Interviewer: The starting design is a nanobody against a cupin domain-containing protein from Chryseobacterium, with each chain numbered sequentially rather than by an antibody scheme.

The target sequence is MGKSYLAPLTSNKDVNVPLSNVTFEPGCRNNWHSHTGGQLLIVVGGEGLYQERGKPVRRLKPGDIVEIAPNVEHWHGATADNWFSHLATNGNPQTNQNIWLEAVSDEEFAEANKK

The starting nanobody is QVQLVESGGGSVQAGGSLRLSCAASGSISSFDQIGWYRQAPGKQRELVAAILSSGGTYYADFVKGRFTISRDNAKNTVYLQMNSLKPEDTAVYYCKAIRERRERVGELISYWGQGTQVTVSS

Computed backbone of the complex, before any changes:
């Protein structure tokens, strides 16, 4: 998995939009997974990779928004060469559940890094 | 440090049933997800089924209703009931427990068992 870092940005429960900043070191990525509530990623720095199961990899740059639909299997992380930072908020935050699947292999990750 | 010990593997004819057990040395309620993976020779490990701390369950598509995952918190044990077994289910089955690191979103602490062999003959 490598190292990633979480900074919660919001705490007001009346607003009820839990927002965090997540930063990945170069080469760091999460496992394949899904969110029952879906998720928004808002890219703020560096260079990222995002892939849904069965679809091509998408490179991410600052300003990009990723809308991750409920139950869609995906992974994301930094490129091999660059750090990556995004904001994150889950849909339906009161009921969202995460389901963790297999790791992204070194072979898959190397292929994903090809331009 | 958590230990996971699988049991219940063995040989069975196609169409038969086995029940796998994964006993944990600590409380299973402390994990976010516990599941079963399998690995056939020459293949990568693949997730078969998982149970979440909430009680929600996940099954891979190839299970097609044949397997059921469950847990007994009092015994710190997770079970995989495998029915209607097929030769392609032949593999080493591993128990895996996952805890999300509270300070790092998406970063996981994983514990693996040593595996139990399941062999299904035609």
């Amino acid at each position: 998995m490598g190292k990633s870092y979480l900074a919660p940005l919001t705490s007001n429960k009346d607003v009820n939009v839990p927002l965090s900043n997540v930063t990945f070191e170069p080469g760091c990525r999460n496992n394949w997974h899904s969110h029952t509530g879906g998720q928004l990623l808002i890219v703020v720095g560096g260079e990222g990779l995002y892939q849904e199961r069965g679809k091509p990899v998408r490179r991410l740059k600052p300003g990009d928004i990723v809308e991750i639909a409920p139950n869609v299997e995906h992974w994301h992380g930094a490129t091999a060469d660059n750090w990556f930072s995004h904001l994150a908020t889950n849909g339906n935050p009161q009921t969202n559940q995460n389901i963790w699947l297999e790791a992204v292999s070194d072979e898959e990750f190397a292929e994903a890094n090809k331009k | 440090q958590v230990q996971l010990v699988e049991s219940g593997g063995g040989s069975v004819q196609a169409g038969g049933s086995l029940r796998l057990s994964c006993a944990a040395s600590g409380s299973i309620s402390s994990f976010d997800q516990i599941g079963w993976y399998r690995q056939a020779p020459g293949k990568q490990r693949e997730l078969v089924a998982a149970i979440l701390s909430s009680g929600g369950t996940y099954y891979a598509d190839f299970v097609k209703g044949r397997f059921t995952i469950s847990r007994d918190n009092a015994k710190n044990t997770v079970y995989l009931q495998m029915n209607s077994l097929k030769p392609e289910d032949t593999a080493v089955y591993y128990c895996k427990a996952i805890r999300e690191r509270r300070e790092r979103v998406g970063e996981l602490i994983s514990y693996w068992g040593q595996g139990t062999q399941v062999t299904v003959s035609s």

How does it sit?

Designer: Every structure and binding outcome here is a computational prediction, not a measurement. The nanobody meets two strands of the target. On one, target Trp100 is hydrogen-bonded by binder Gln33 in CDR1 and Glu100 in CDR3, with binder Leu108 alongside. CDR2 residues Leu52, Ser54 and Tyr58, with framework Leu47, cover target Gln97, Ile99 and Leu101, and Tyr58 also bonds to target Glu73. On the other strand, binder Val105 touches target Ser4 and Leu6. Each trial modifies the best design so far, the parent.

Interviewer: Give a verdict on R102P with V105A, both in CDR3: tighter, looser, or the same binding?

Designer: Tighter, by prediction, so this becomes the parent. Binder Pro102 only grazes target Leu6, as the arginine does. Binder Ala105 keeps the backbone hydrogen bond to target Ser4 and the contact with Leu6, and adds Val22. Proline may stiffen the loop and alanine may let it settle closer, but their effects aren't separated.

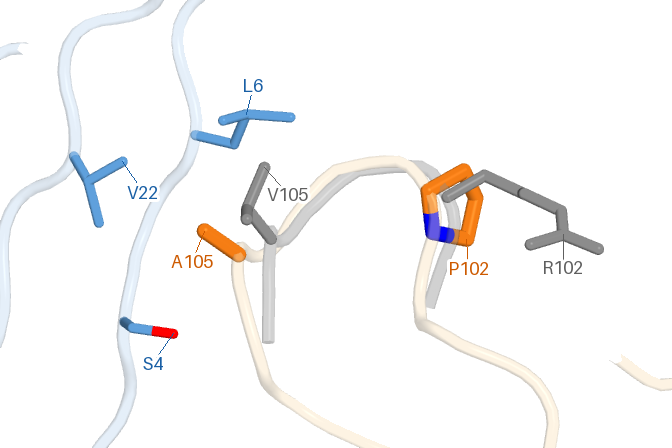
V105A and R102P near target Ser4, Leu6 and Val22, with old side chains gray, new ones orange and target residues blue. Each close-up shows one of several predicted models, with close polar atoms joined by dashes; only those that persist from model to model count as bonds in the text.

Interviewer: Any binding penalty from S54P in CDR2 with E100D in CDR3?

Designer: Yes, a predicted penalty. In the parent, binder Ser54 hydrogen-bonds to target Gln97, and binder Glu100 to target Asn98 and Trp100. Proline removes a hydroxyl and aspartate shortens the acid's reach. Either could matter, but the variant has no reliable pose to inspect.

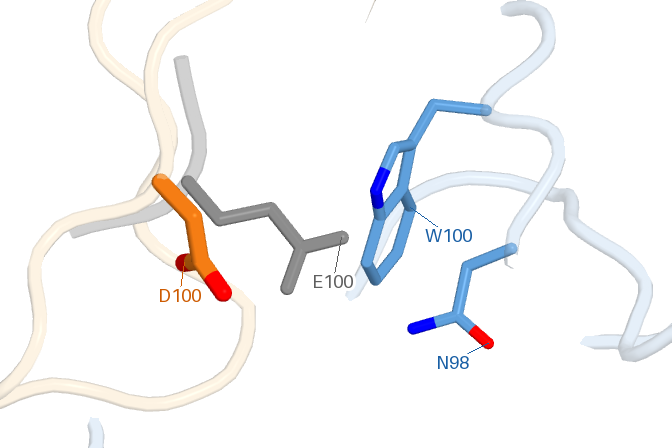
E100D beside target Asn98 and Trp100.

Interviewer: What's the binding verdict on Y58I in CDR2 with A105L in CDR3?

Designer: Unfavorable: much weaker predicted binding. Binder Tyr58 lies against target Ile99 and Leu101, which isoleucine may cover less well than a broad ring. Leucine adds bulk where binder Ala105 meets target Leu6 and Val22. The variant's placement is uncertain, so both explanations are guesses.

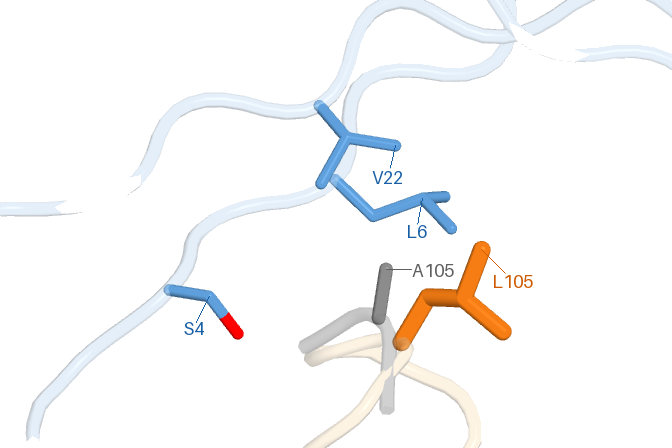
A105L with target Ser4, Leu6 and Val22.

Interviewer: Is binding diminished with Q33W in CDR1 and E107S in CDR3?

Designer: Yes, greatly diminished in the model, with no dependable pose. The parent's Gln33 rests against target Trp100 and hydrogen-bonds to its backbone, while binder Glu107 bonds to the backbone of target Ser4. A bulky indole and a short serine may each fail to reproduce those bonds.

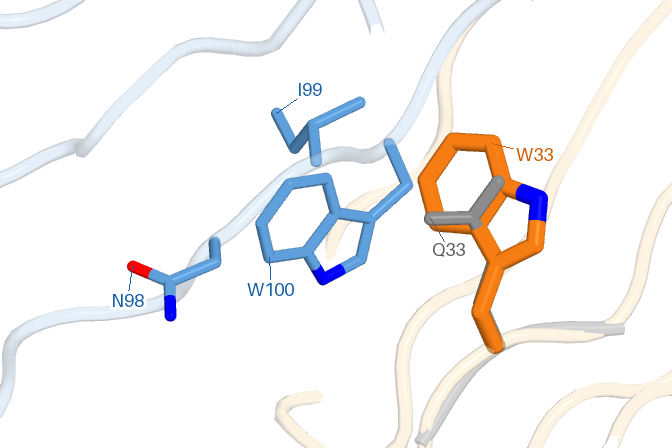
Q33W overlaid on the parent's pose, near target Asn98, Ile99 and Trp100.

Interviewer: Would ordering E100D alone give me a better binder than I have now?

Designer: No, a worse one is predicted, again without a settled pose. This substitution is therefore enough to hurt this parent. Aspartate keeps the charge but is one carbon shorter, perhaps too short to reach target Asn98 and Trp100 from where the loop currently sits.

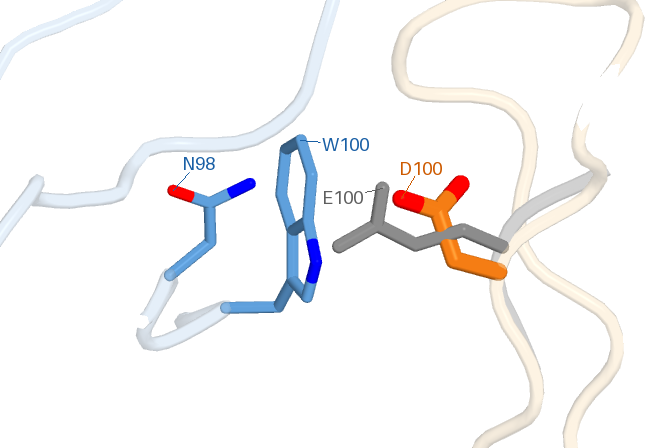
E100D alone, with target Asn98 and Trp100.

Interviewer: Q33V with A105V: tighter, looser, or the same?

Designer: Far looser, the prediction says, and the docking is unresolved. Valine's side chain cannot make binder Gln33's hydrogen bond to the target Trp100 backbone. At binder position 105, beside target Leu6, valine simply restores the starting residue, which is compatible with docking there. That makes me suspect Q33V more, without proof.

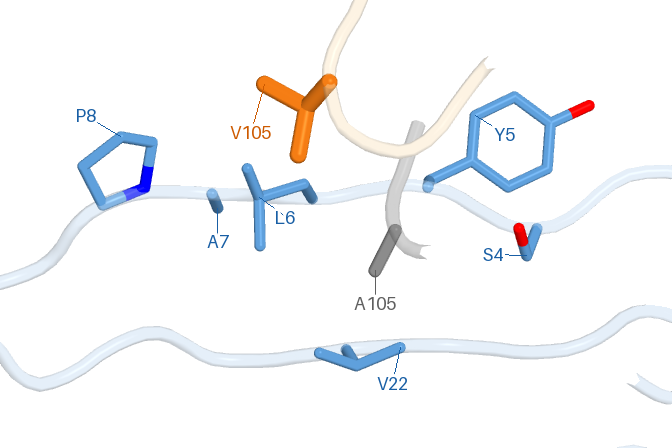
A105V overlaid on the parent's pose, near target Ser4 through Pro8 and Val22.

Interviewer: Any penalty from Y58I paired with A105W?

Designer: Yes, a computed penalty, and no trustworthy pose. The binder again gives up the ring over target Ile99 and Leu101 and enlarges the residue beside target Leu6. Yet tryptophan costs less than leucine in the same pairing, so bulk alone doesn't explain these results.

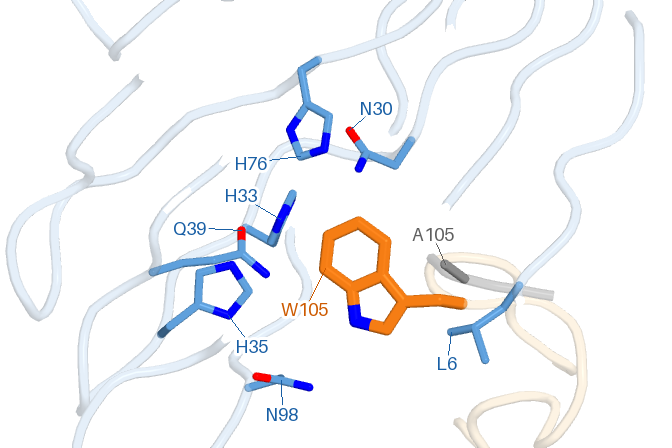
A105W with target residues including Leu6, His33, His35 and Asn98.

Interviewer: What's the verdict on Q33R with R104L in CDR3?

Designer: Unfavorable: binding is predicted to be much weaker. Binder Arg104 touches target Lys3 and Ser4, so leucine should remove a repulsion from the lysine. Any such benefit is hidden, because the variant finds no convincing pose. Arginine at binder position 33 can donate hydrogen bonds, but its length and charge may not suit glutamine's place beside target Trp100.

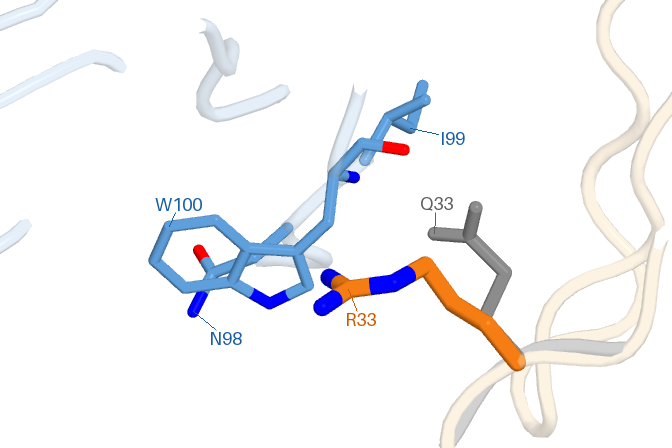
Q33R overlaid on the parent's pose, near target Asn98, Ile99 and Trp100.

Interviewer: Is binding diminished by E103Q and E107D in CDR3?

Designer: No, it is predicted to be about the same, and the parent stays. Binder residue 103 bonds to target Leu6 backbone to backbone, which glutamine does equally well. Binder Asp107 loses the bond to target Ser4 and only brushes it, and binder Glu100 loses its bond to target Asn98. Those two bonds appear dispensable here.

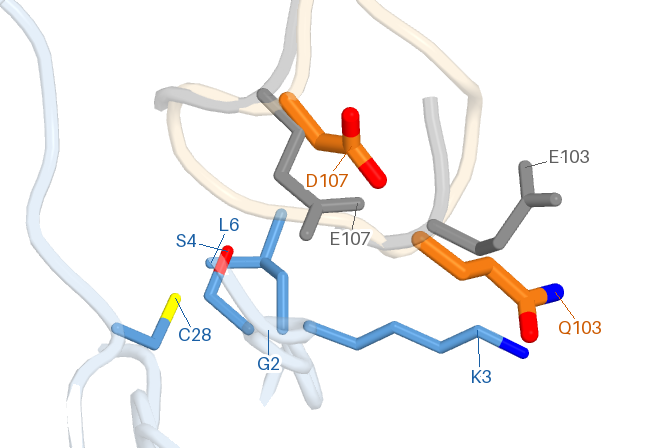
E103Q and E107D near target Lys3, Ser4 and Leu6.

Interviewer: Would ordering R99N with E103R, both in CDR3, give me a better binder?

Designer: Yes, a better one by prediction, and it becomes the parent. Binder Arg103 keeps the backbone bond with target Leu6 and now lies against Pro8, a contact that suits arginine's long hydrocarbon stem. Binder position 99 has no consistent target contact before or after, though it could influence the loop's shape. The gain belongs to the pair.

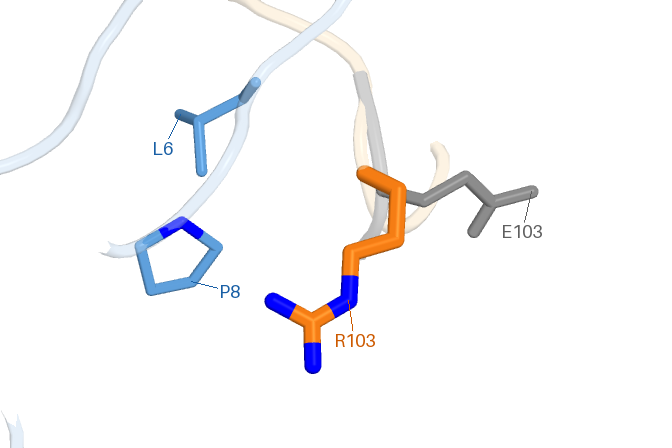
E103R with target Leu6 and Pro8.

Interviewer: Your verdict on L52I in CDR2 with L108H in CDR3: tighter, looser, or unchanged?

Designer: Much looser in the model. Binder Ile52 keeps the contact with target Gln97 and adds Ile99. Binder His108, however, gives up leucine's contact with target Trp100 and merely skims Asn31. Losing that nonpolar contact is the likelier cause, although it isn't isolated.

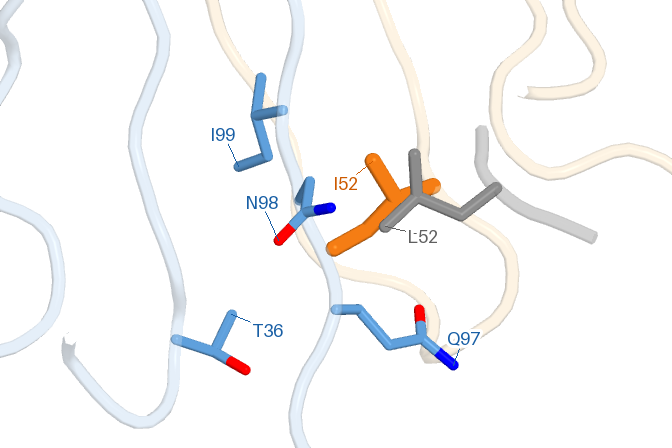
L52I among target Thr36, Gln97, Asn98 and Ile99.

Interviewer: Does S54Q carry any binding penalty?

Designer: None; it's a predicted bonus, and it carries forward. Binder Ser54 offers target Gln97 a hydrogen bond. Gln54 bonds to it through the binder's backbone and also rests against it. That extra surface plausibly helps, even though binder Tyr58 loses its bond to target Glu73.

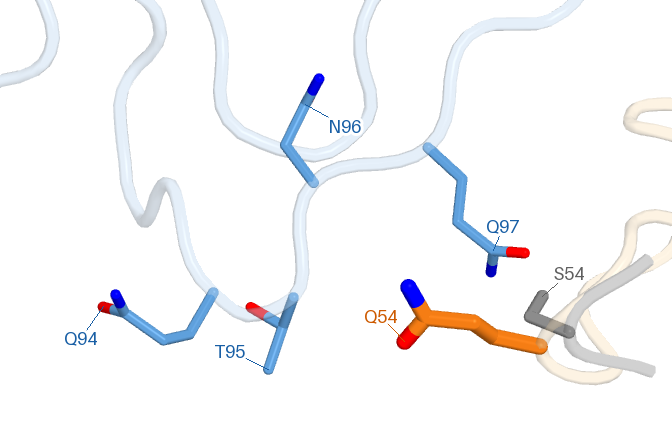
S54Q beside target Gln94, Thr95, Asn96 and Gln97.

Interviewer: What's the binding verdict on Q54P with E100D?

Designer: Favorable: much stronger predicted binding, giving a new parent with a shifted pose. Binder Pro54 sits against target Thr95 instead of Gln97. Binder Asp100 keeps the hydrogen bonds to target Asn98 and Trp100, and now nestles against both. The framework joins in, with binder Tyr37 bonding to the backbone of target Trp100 and Leu101, and binder Gln44 to that of Ala103. Binder Arg103 and Ala105 lose their backbone bonds to target Leu6 and Ser4, while binder Arg104 leaves target Lys3.

This design differs from the earlier, unfavorable S54P and E100D variant only by R99N and E103R. Those substitutions may open up a pose that suits proline and the shorter acid.

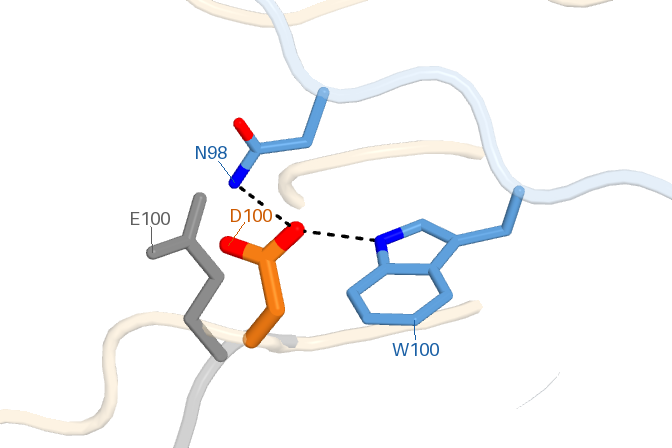
E100D with target Asn98 and Trp100, the earlier binder overlaid on the variant's pose.

Interviewer: Is binding diminished by G55E in CDR2 with L108S?

Designer: Yes, sharply diminished in the prediction. In the shifted pose, binder Leu108 pairs backbones with target Ser4 and lies against Tyr5 and Leu6. Serine holds no lasting contact, suggesting that the nonpolar side chain anchors this stretch. Binder Glu55 keeps glycine's backbone bond to target Gln97, but neighboring Pro54 leaves target Thr95, so both substitutions may contribute.

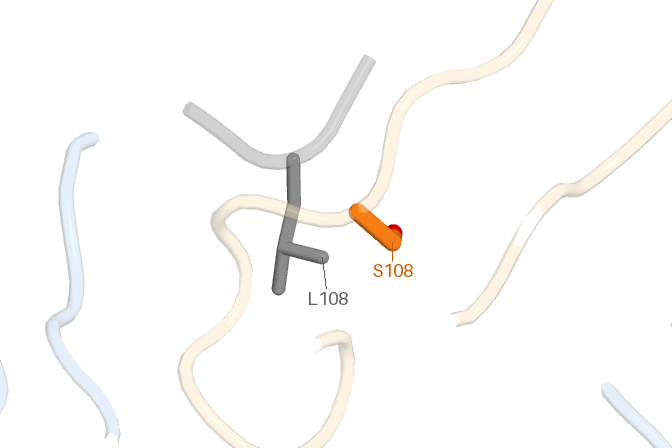
L108S, with the earlier binder overlaid on the variant's pose and no target residue near enough to draw.

Interviewer: Would ordering L52M with P54H give me a better binder?

Designer: No, a far worse one is expected. Binder Met52 keeps target Ile99 but loses Gln97. Binder His54 touches Gln97 instead of target Thr95, and binder Gly55 loses its backbone bond to Gln97. Giving up branched leucine and rigid proline together may unsettle CDR2.

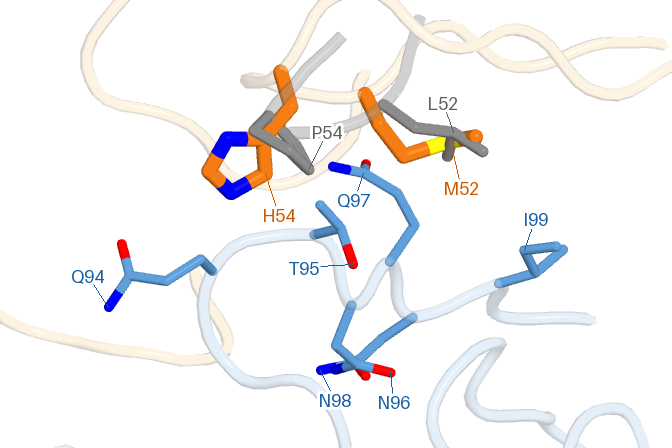
L52M and P54H along target Gln94 through Ile99.

Interviewer: And P102R, restoring the starting residue: tighter, looser, or the same?

Designer: Far looser, as modelled. Binder Pro102 now rests on target Leu6, whereas arginine finds no stable contact. Binder Tyr37, Pro54 and Ala105 also lose contacts with target Leu101, Thr95 and Ala7, respectively. New contacts from binder Ser53 to target Gln97 and from binder Arg103 to target Ser4 and Leu6 don't compensate. Such widespread change from one substitution suggests that proline holds CDR3 in shape.

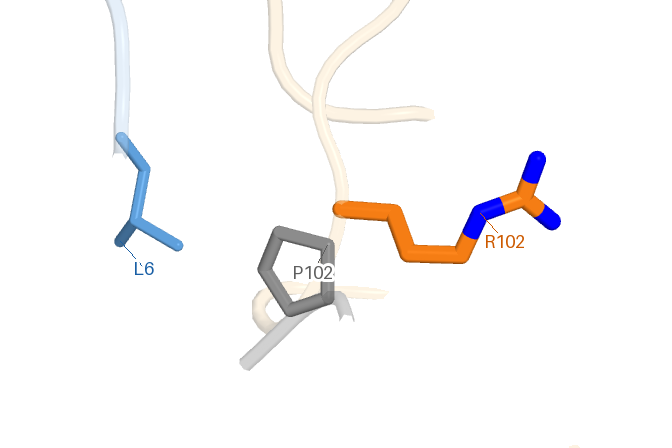
P102R beside target Leu6.

Interviewer: Any binding penalty from Q33F?

Designer: Yes, a large predicted penalty, with no credible pose. Phenylalanine is nonpolar and cannot replace binder Gln33's hydrogen bond to the target Trp100 backbone. Tryptophan, valine and arginine here also accompany large losses, but this trial isolates the position. Glutamine's particular reach and amide chemistry seem to matter.

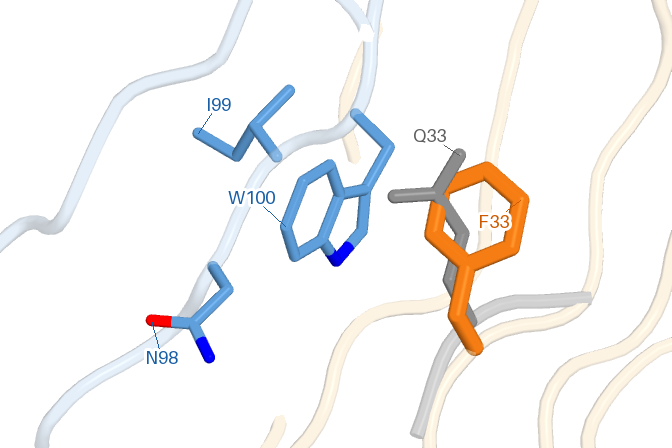
Q33F overlaid on the parent's pose, near target Asn98, Ile99 and Trp100.

Interviewer: Which design comes out best overall?

Designer: The one carrying S54P, R99N, E100D, R102P, E103R and V105A. Its modelled interface is confident, and its predicted binding is far better than the starting design's.

Its sequence is QVQLVESGGGSVQAGGSLRLSCAASGSISSFDQIGWYRQAPGKQRELVAAILSPGGTYYADFVKGRFTISRDNAKNTVYLQMNSLKPEDTAVYYCKAINDRPRRAGELISYWGQGTQVTVSS

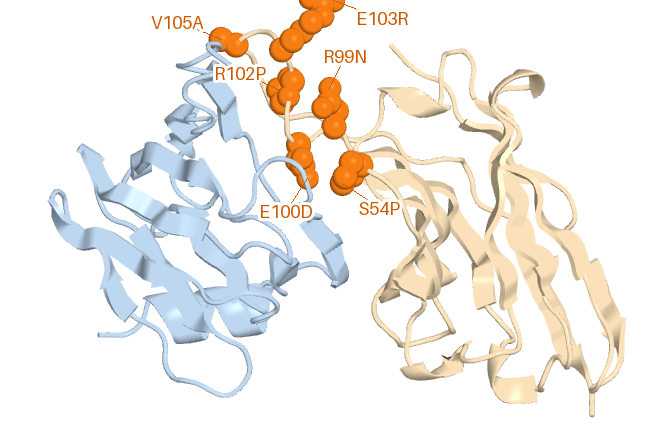
The final complex, with the target pale blue, the binder pale orange and side chains that differ from the start as orange spheres.

Interviewer: What does this target want from a binder?

Designer: The predictions favor polar partners around target Trp100: binder Gln33 and Tyr37 for its backbone, and Asp100 for it and target Asn98. They favor nonpolar cover for target Ile99 and Leu101 from binder Leu52, Tyr58 and Leu47, with Pro54 and Gly55 fitting target Thr95 and Gln97. Along target Ser4 through Ala7, they favor backbone pairing from binder Gly106 and Leu108, supported by the leucine side chain, rigid Pro102 and small Ala105.

They argue most directly against replacing binder Gln33 or Pro102. Polar residues at binder position 108, larger ones at 105 and loss of the Tyr58 ring also look unfavorable, though only in paired substitutions. Pro54 and Asp100 are favored only together and alongside Asn99 and Arg103, so their predicted benefit may not transfer to a different loop.